The target is the surface-adhesin protein E-like domain-containing protein from Eikenella.

Target sequence: MKKVLLGVLLVLAGMTANAERMDDRWVLIGNTTEGGGVIYYDSQTITNNTVWFKIRYTSRNLPHIRTGQKFNESIAQFAISCPTRQMAEVSRVFYLRGRTIASGSSQYLKYDPITPDTIGEIAYRVVCQETERQYF

Starting nanobody, numbered sequentially rather than by an antibody scheme: EVQLVESGGGLVQAGGSLRLFCAASGFSVGDYDMAWLRQAPGKRREWVALIYDDGWIVYADSVKDRFTISRDNAKNTVSLQMNSLKPEDTAIYFCARVIGYRYTLWGQGTQVTVSS

Backbone model:
Amino acid sequence: MKKVLLGVLLVLAGMTANAERMDDRWVLIGNTTEGGGVIYYDSQTITNNTVWFKIRYTSRNLPHIRTGQKFNESIAQFAISCPTRQMAEVSRVFYLRGRTIASGSSQYLKYDPITPDTIGEIAYRVVCQETERQYF
Amino acid sequence: EVQLVESGGGLVQAGGSLRLFCAASGFSVGDYDMAWLRQAPGKRREWVALIYDDGWIVYADSVKDRFTISRDNAKNTVSLQMNSLKPEDTAIYFCARVIGYRYTLWGQGTQVTVSS
Repeated sequence: MKKVLLGVLLVLAGMTANAERMDDRWVLIGNTTEGGGVIYYDSQTITNNTVWFKIRYTSRNLPHIRTGQKFNESIAQFAISCPTRQMAEVSRVFYLRGRTIASGSSQYLKYDPITPDTIGEIAYRVVCQETERQYF
Repeated sequence: EVQLVESGGGLVQAGGSLRLFCAASGFSVGDYDMAWLRQAPGKRREWVALIYDDGWIVYADSVKDRFTISRDNAKNTVSLQMNSLKPEDTAIYFCARVIGYRYTLWGQGTQVTVSS
């Protein structure tokens, strides 16, 4: 939980979570508060209580993974327990300008409560409440 | 006093497998992030695998799907299973404890040599 949720502070851009084109796979949902990142979810792979998120950074001061390597994009899979309102990060891949530099996964899933006003709340809404992904 | 001791290195043919062990004393491996790093001749030390205290595991892309890091809290050890070894994997392999994004304790290292 703390490594997943504390590393990302989601600031929603209000009603601007729009699909720039109706055929776009990655739907913009907000920005990170401190890292200069833009957050998307994958509208085409929401299945069986999982959702993929992408965070892309365009600043000159790129984030680092804990081992010191810089990355400008990560793609992470979350599993959502709808009955208990909990979530777990399943995996994450780190990219630097299109090249995979590292990948991580949980040895076993650790479900934690979903905190309001976090990426977890958005993941829960997308997965559990059958929200139409193209509302504009 | 706290200590890490690596073992299990040796000479192996390309395509072979080897398992490294890291024994900790003076602290519990389950309470810290633990890492394997390697240093080839003339190169900087580079990380290859990291296991977080909460069970997250991260691999460098160069070893993904070939190396497996694991932790045994009962034996207080961290292991690295290395499969499909390549000559470029030849290096001294080090175990390390991680606190606050820093390697705070190192072992002496164990040599792995992969012949072609």

All structures and binding outcomes here come from prediction, and none from measurement.

## Trial 1: positions 56 and 103

The nanobody substitutions are tryptophan 56 to threonine and tyrosine 103 to glycine. Trp56, in CDR2, lies against target Glu89, Ser91, Arg92, Gly104 and Ser105, while Tyr103, in CDR3, only grazes target Thr67.

Due to these changes, the predicted interaction is undermined. The variant cannot be placed reliably. Losing the broad tryptophan ring is the likelier cause, though neither substitution is tested alone.

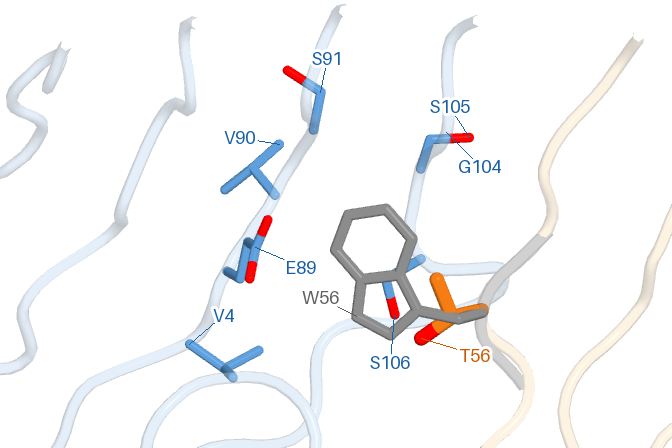
Tryptophan 56 to threonine, overlaid on the earlier pose near target Glu89, Ser91 and Gly104, with the old side chain gray, the new one orange and target residues blue. Here and below, any dashes link polar atoms that lie close in one sampled model; some don't hold up in repeat predictions, and the text doesn't count them.

## Trial 2: positions 33 and 55

Next come aspartate 33 to tyrosine and glycine 55 to serine. Asp33, in CDR1, forms a salt bridge with target Arg66, and Gly55 shares a backbone hydrogen bond with target Gln107.

Predicted binding after this pair is reduced, tentatively. No dependable pose emerges. Tyrosine cannot supply the charge that pairs with the arginine, which may explain it.

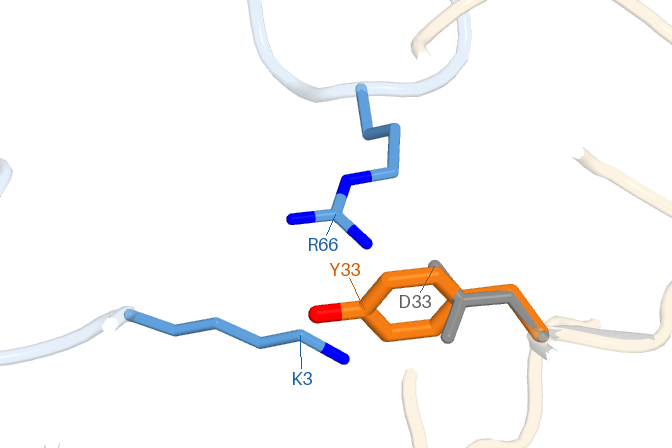
Aspartate 33 to tyrosine, overlaid on the earlier pose near target Lys3 and Arg66.

## Trial 3: positions 57 and 58

This trial changes isoleucine 57 to glutamate and valine 58 to leucine, both in CDR2. Ile57 bonds backbone to backbone with target Ser105 and leans on target Gln107. Val58 touches target Gly104.

On this prediction, the pair would make binding much stronger, and it becomes the best design so far. Glu57 keeps the backbone bond and hydrogen-bonds to Gln107, while Leu58 reaches target Phe94, plausibly adding hydrophobic burial. The backbone of nanobody Gly100 gains a bond to target Arg66, although Gly55 and Tyr101 lose contacts.

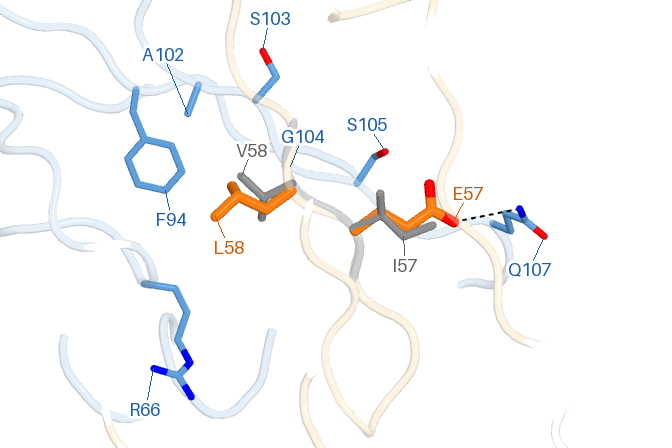
Isoleucine 57 to glutamate and valine 58 to leucine, with target Phe94, Gly104, Ser105 and Gln107.

## Trial 4: positions 52 and 99

The substitutions are tyrosine 52 to glutamate and isoleucine 99 to valine. Tyr52 rests against target Arg66, and Ile99 has no lasting target contact.

The model suggests that these leave affinity higher than before, and both are carried forward. Glu52 joins Asp33 in salt-bridging Arg66, while Val99 stays off the target, so charge pairing is the likely reason. Nanobody Tyr101 also regains its contact with the arginine.

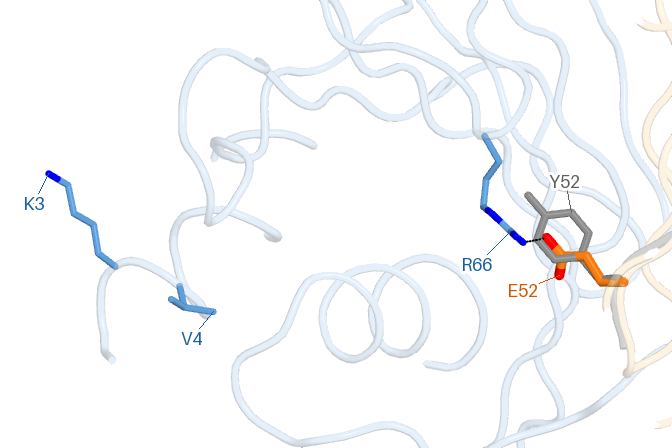
Tyrosine 52 to glutamate, with target Lys3, Val4 and Arg66.

## Trial 5: positions 50 and 59

Here we have leucine 50 to tyrosine and tyrosine 59 to phenylalanine. Leu50 sits against target Thr67, and Tyr59 pairs its backbone with target Ser103.

Due to this pair, the modelled interaction is undermined. Tyr50 trades Thr67 for packing and a hydrogen bond with target Arg66, and Phe59 keeps the backbone bond. These contacts offer no clear explanation.

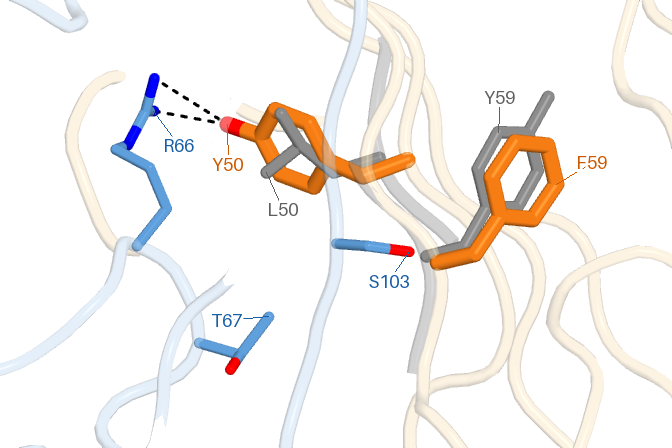
Leucine 50 to tyrosine and tyrosine 59 to phenylalanine, with target Arg66, Thr67 and Ser103.

## Trial 6: positions 50 and 55

Leucine 50 to tyrosine now comes with glycine 55 to aspartate. Leu50 touches target Thr67, while Gly55 only brushes target Ser105, Ser106 and Gln107.

Predicted binding is tentatively reduced. Tyr50 hydrogen-bonds to target Arg66 and retains Thr67, Asp55 stays peripheral, and nanobody Gly100 loses its bond to Arg66. Both Tyr50 variants fall short, hinting that the ring suits this spot poorly despite its hydrogen bond.

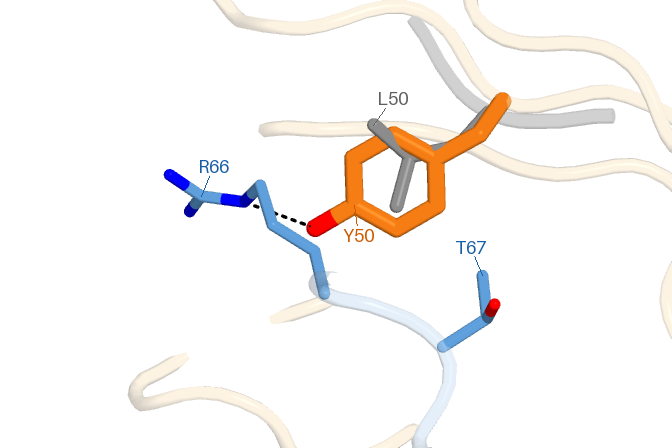
Leucine 50 to tyrosine, with target Arg66 and Thr67.

## Trial 7: positions 50 and 57

The substitutions are leucine 50 to glutamine and glutamate 57 to tyrosine. Leu50 contacts target Thr67, and Glu57 holds the backbone bond to target Ser105.

On this prediction, they would make binding much weaker. Tyr57 keeps that bond and engages target Gln107, but Gln50 hardly reaches Thr67. Nanobody Leu58 also leaves target Phe94, and Gly100 releases target Arg66. The lost nonpolar packing may outweigh the new contacts.

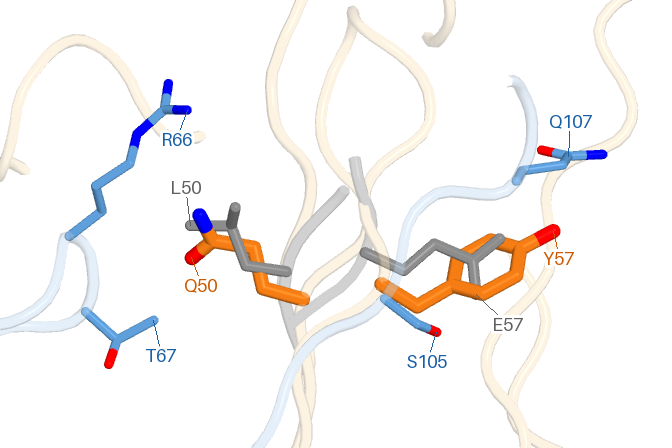
Leucine 50 to glutamine and glutamate 57 to tyrosine, with target Arg66, Thr67, Ser105 and Gln107.

## Trial 8: positions 28 and 57

Next are serine 28 to threonine and glutamate 57 to isoleucine, restoring the original residue at 57. Ser28 has no regular target contact, and Glu57 bonds to the backbone of target Ser105.

The model suggests affinity ends up higher than before, making this the best design so far. Thr28 stays clear of the target. Ile57 keeps the backbone bond and rests on target Gln107, whose bond to nanobody Gly55 returns. Since glutamate is dispensable here, trial 3 probably owed its gain to Leu58.

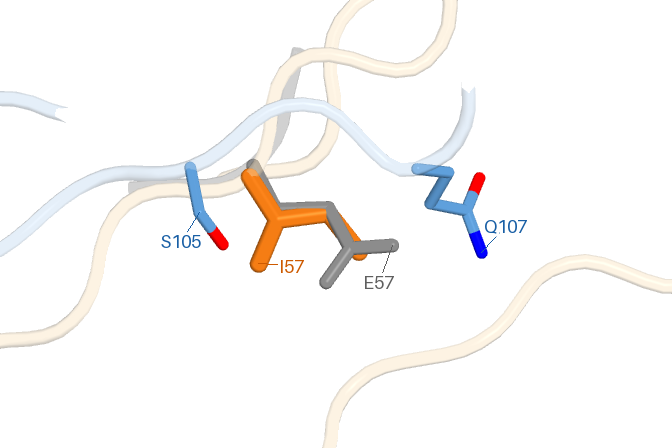
Glutamate 57 to isoleucine, with target Ser105 and Gln107.

## Trial 9: positions 50 and 58

This trial changes leucine 50 to phenylalanine and leucine 58 to histidine. Leu50 lies against target Arg66 and Thr67, and Leu58 covers target Phe94, Ala102, Ser103 and Gly104.

Due to these substitutions, the predicted interaction is badly undermined. No reliable pose is found. Rigid rings may fit poorly where the leucines sat, and histidine also brings polarity to a nonpolar patch.

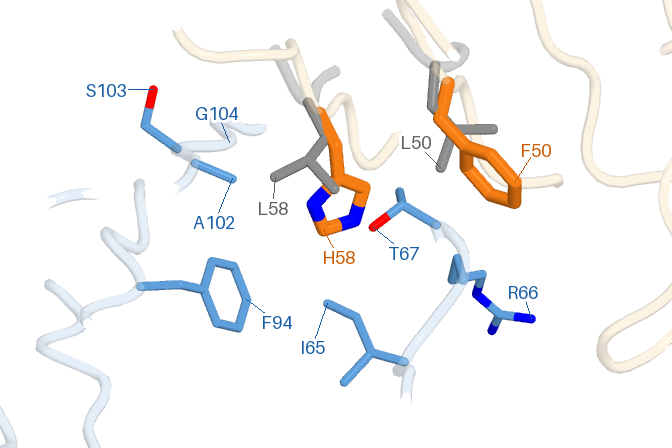
Leucine 50 to phenylalanine and leucine 58 to histidine, with target Arg66, Thr67, Phe94 and Ala102.

## Trial 10: positions 33 and 103

The pair is aspartate 33 to glutamate and tyrosine 103 to valine. Asp33 salt-bridges target Arg66, and Tyr103 skims target Thr67.

Predicted binding after this is, tentatively, much reduced. Glu33 keeps the salt bridge, Val103 makes no lasting contact, and nanobody Leu50 slips off Thr67. The longer acid may shift the fit, or Tyr103 may matter more than its light contact implies.

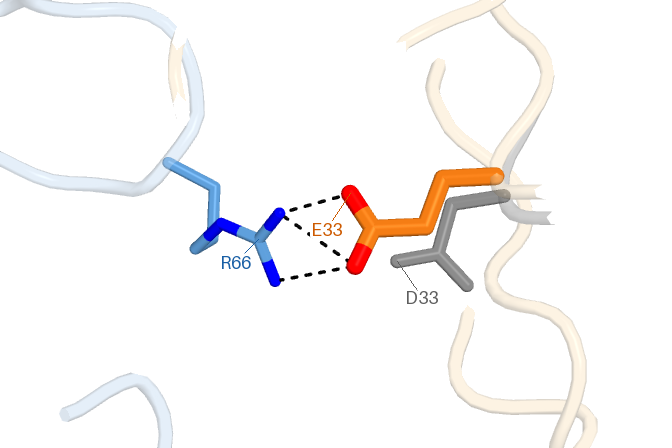
Aspartate 33 to glutamate, with target Arg66.

## Trial 11: positions 56 and 58

Tryptophan 56 to threonine is combined with leucine 58 to asparagine. Trp56 spans target Glu89, Ser91, Arg92 and Gly104 through Ser106, while Leu58 covers the patch around target Phe94.

On this prediction, binding would be far weaker. The nanobody adopts a different pose, with Thr56 off the target and Asn58 bonding to the backbone of target Arg66. Small polar side chains probably cannot anchor the original arrangement.

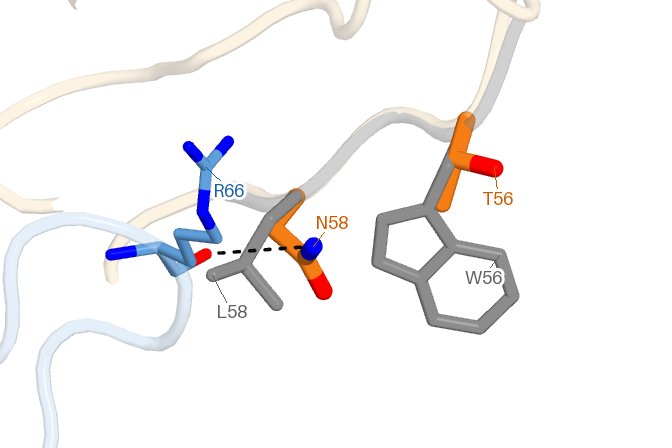
Tryptophan 56 to threonine and leucine 58 to asparagine near target Arg66, with the old binder overlaid on the new pose.

## Trial 12: positions 53 and 55

The substitutions are aspartate 53 to glutamate and glycine 55 to arginine. Asp53 grazes target Tyr108, and Gly55 bonds to the backbone of target Gln107.

The model suggests these leave affinity lower than before. Arg55 keeps the bond, but Glu53 has no lasting contact. Nanobody Leu58 loses target Ala102, and nanobody Lys64 loses target Ser103. Glycine's backbone freedom may help seat this loop, which would also fit the serine and aspartate variants.

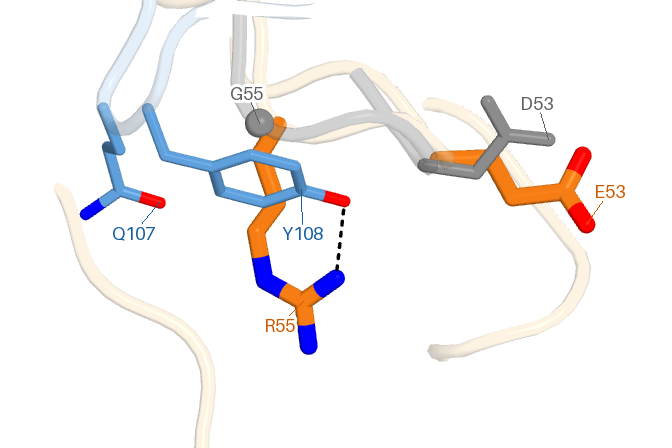
Aspartate 53 to glutamate and glycine 55 to arginine, with target Gln107 and Tyr108.

## Trial 13: positions 54 and 58

Here the changes are aspartate 54 to arginine and leucine 58 to isoleucine. Asp54 makes a backbone hydrogen bond to target Tyr108, and Leu58 sits on the target's Phe94 patch.

Due to this pair, the computed interaction is undermined. Ile58 touches the same residues as leucine, whereas Arg54 only brushes Tyr108. The lost bond or reversed charge may be responsible, though isoleucine's different branching could contribute.

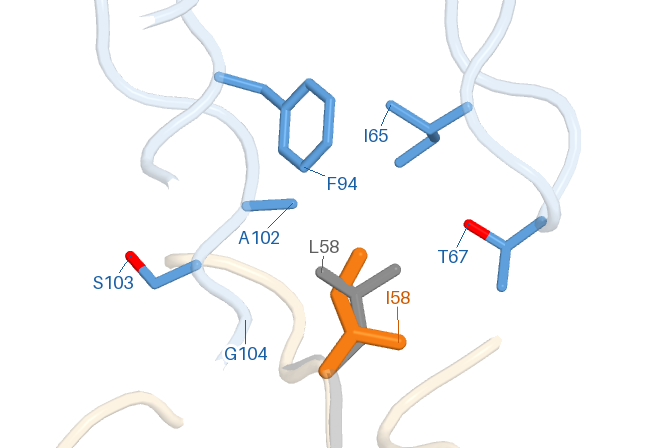
Leucine 58 to isoleucine, with target Phe94, Ala102, Ser103 and Gly104.

## Trial 14: positions 52 and 56

Next are glutamate 52 to aspartate and tryptophan 56 to asparagine. Glu52 salt-bridges target Arg66, and Trp56 lies across the target strands carrying Ser91 and Gly104.

Predicted binding is tentatively much reduced, and the variant has no trustworthy pose. Aspartate may be too short to reach the arginine, and asparagine offers little of tryptophan's flat surface.

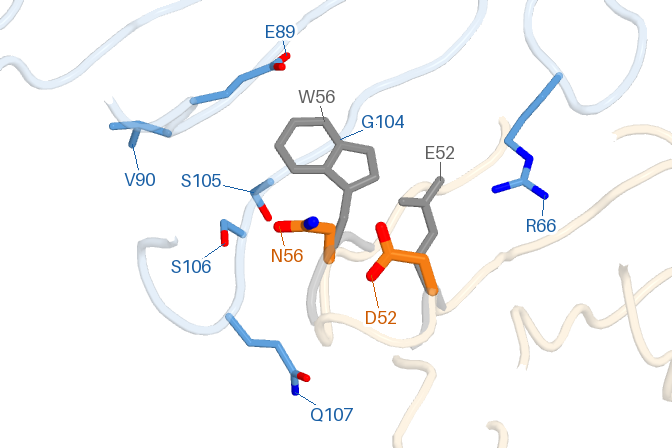
Glutamate 52 to aspartate and tryptophan 56 to asparagine, overlaid on the earlier pose near target Arg66, Glu89 and Gly104.

## Trial 15: positions 57 and 58

This trial changes isoleucine 57 to phenylalanine and leucine 58 to proline. Ile57 contacts target Ser105 and Gln107, and Leu58 covers the target's Phe94 patch.

On this prediction, the pair would make binding much weaker. The complex cannot be modelled with confidence. Proline lacks leucine's reach and probably distorts the strand that pairs with the target's backbone.

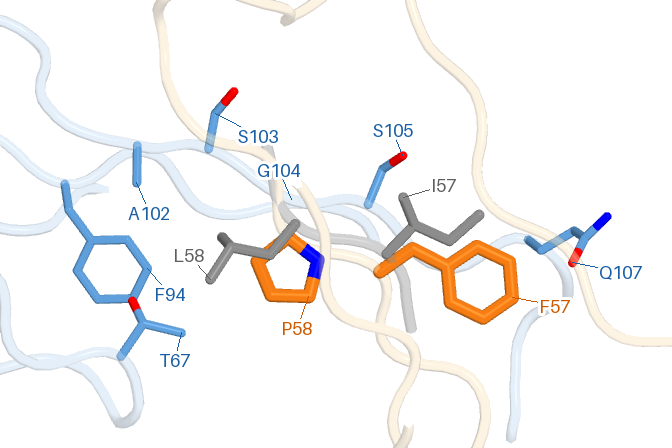
Isoleucine 57 to phenylalanine and leucine 58 to proline, overlaid near target Phe94, Ser105 and Gln107.

## Trial 16: positions 59 and 101

The substitutions are tyrosine 59 to asparagine and tyrosine 101 to glutamine. Tyr59 pairs its backbone with target Ser103, and Tyr101 rests against target Arg66.

The model suggests they leave affinity lower than before. Asn59 keeps the backbone bond, but Gln101 scarcely meets Arg66, and nanobody Leu50 and Leu58 each lose some packing. Removing the aromatic ring beside the arginine is one plausible cause.

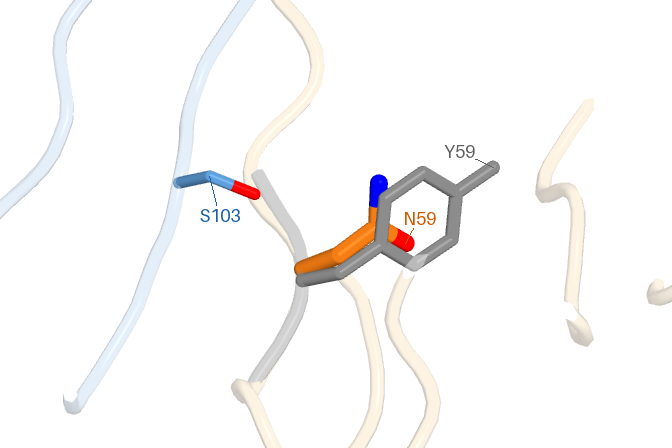
Tyrosine 59 to asparagine, with target Ser103.

## What this target wants

The best design overall comes from trial 8 and is predicted to bind far better than the start. It carries serine 28 to threonine, tyrosine 52 to glutamate, valine 58 to leucine and isoleucine 99 to valine.

Final sequence: EVQLVESGGGLVQAGGSLRLFCAASGFTVGDYDMAWLRQAPGKRREWVALIEDDGWILYADSVKDRFTISRDNAKNTVSLQMNSLKPEDTAIYFCARVVGYRYTLWGQGTQVTVSS

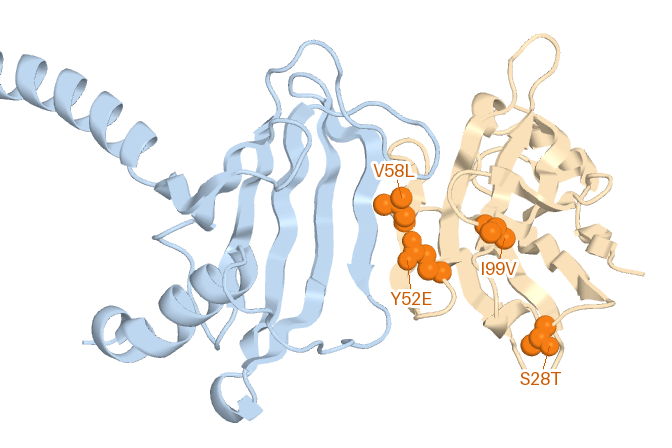
The final complex, with the target pale blue, the nanobody pale orange and the side chains that differ from the start as orange spheres.

The predictions favor a CDR2 that runs along the target's strand edge, with nanobody Gly55, Ile57, Tyr59 and framework Asp61 bonding to the backbones of target Gln107, Ser105, Ser103 and Ile101. They favor a broad aromatic at nanobody position 56, leucine at 58 to reach target Phe94, and leucine at 50 against target Thr67, beside framework Trp47. Around target Arg66, they favor the acids Asp33 and Glu52, supported by the Gly100 backbone and the Tyr101 ring.

Substitutions were always paired, so individual preferences remain inferences. The predictions argue against small polar residues at nanobody position 56, polar residues or proline at 58, rings or glutamine at 50, replacing Gly55, and changing the length of either acid facing the arginine.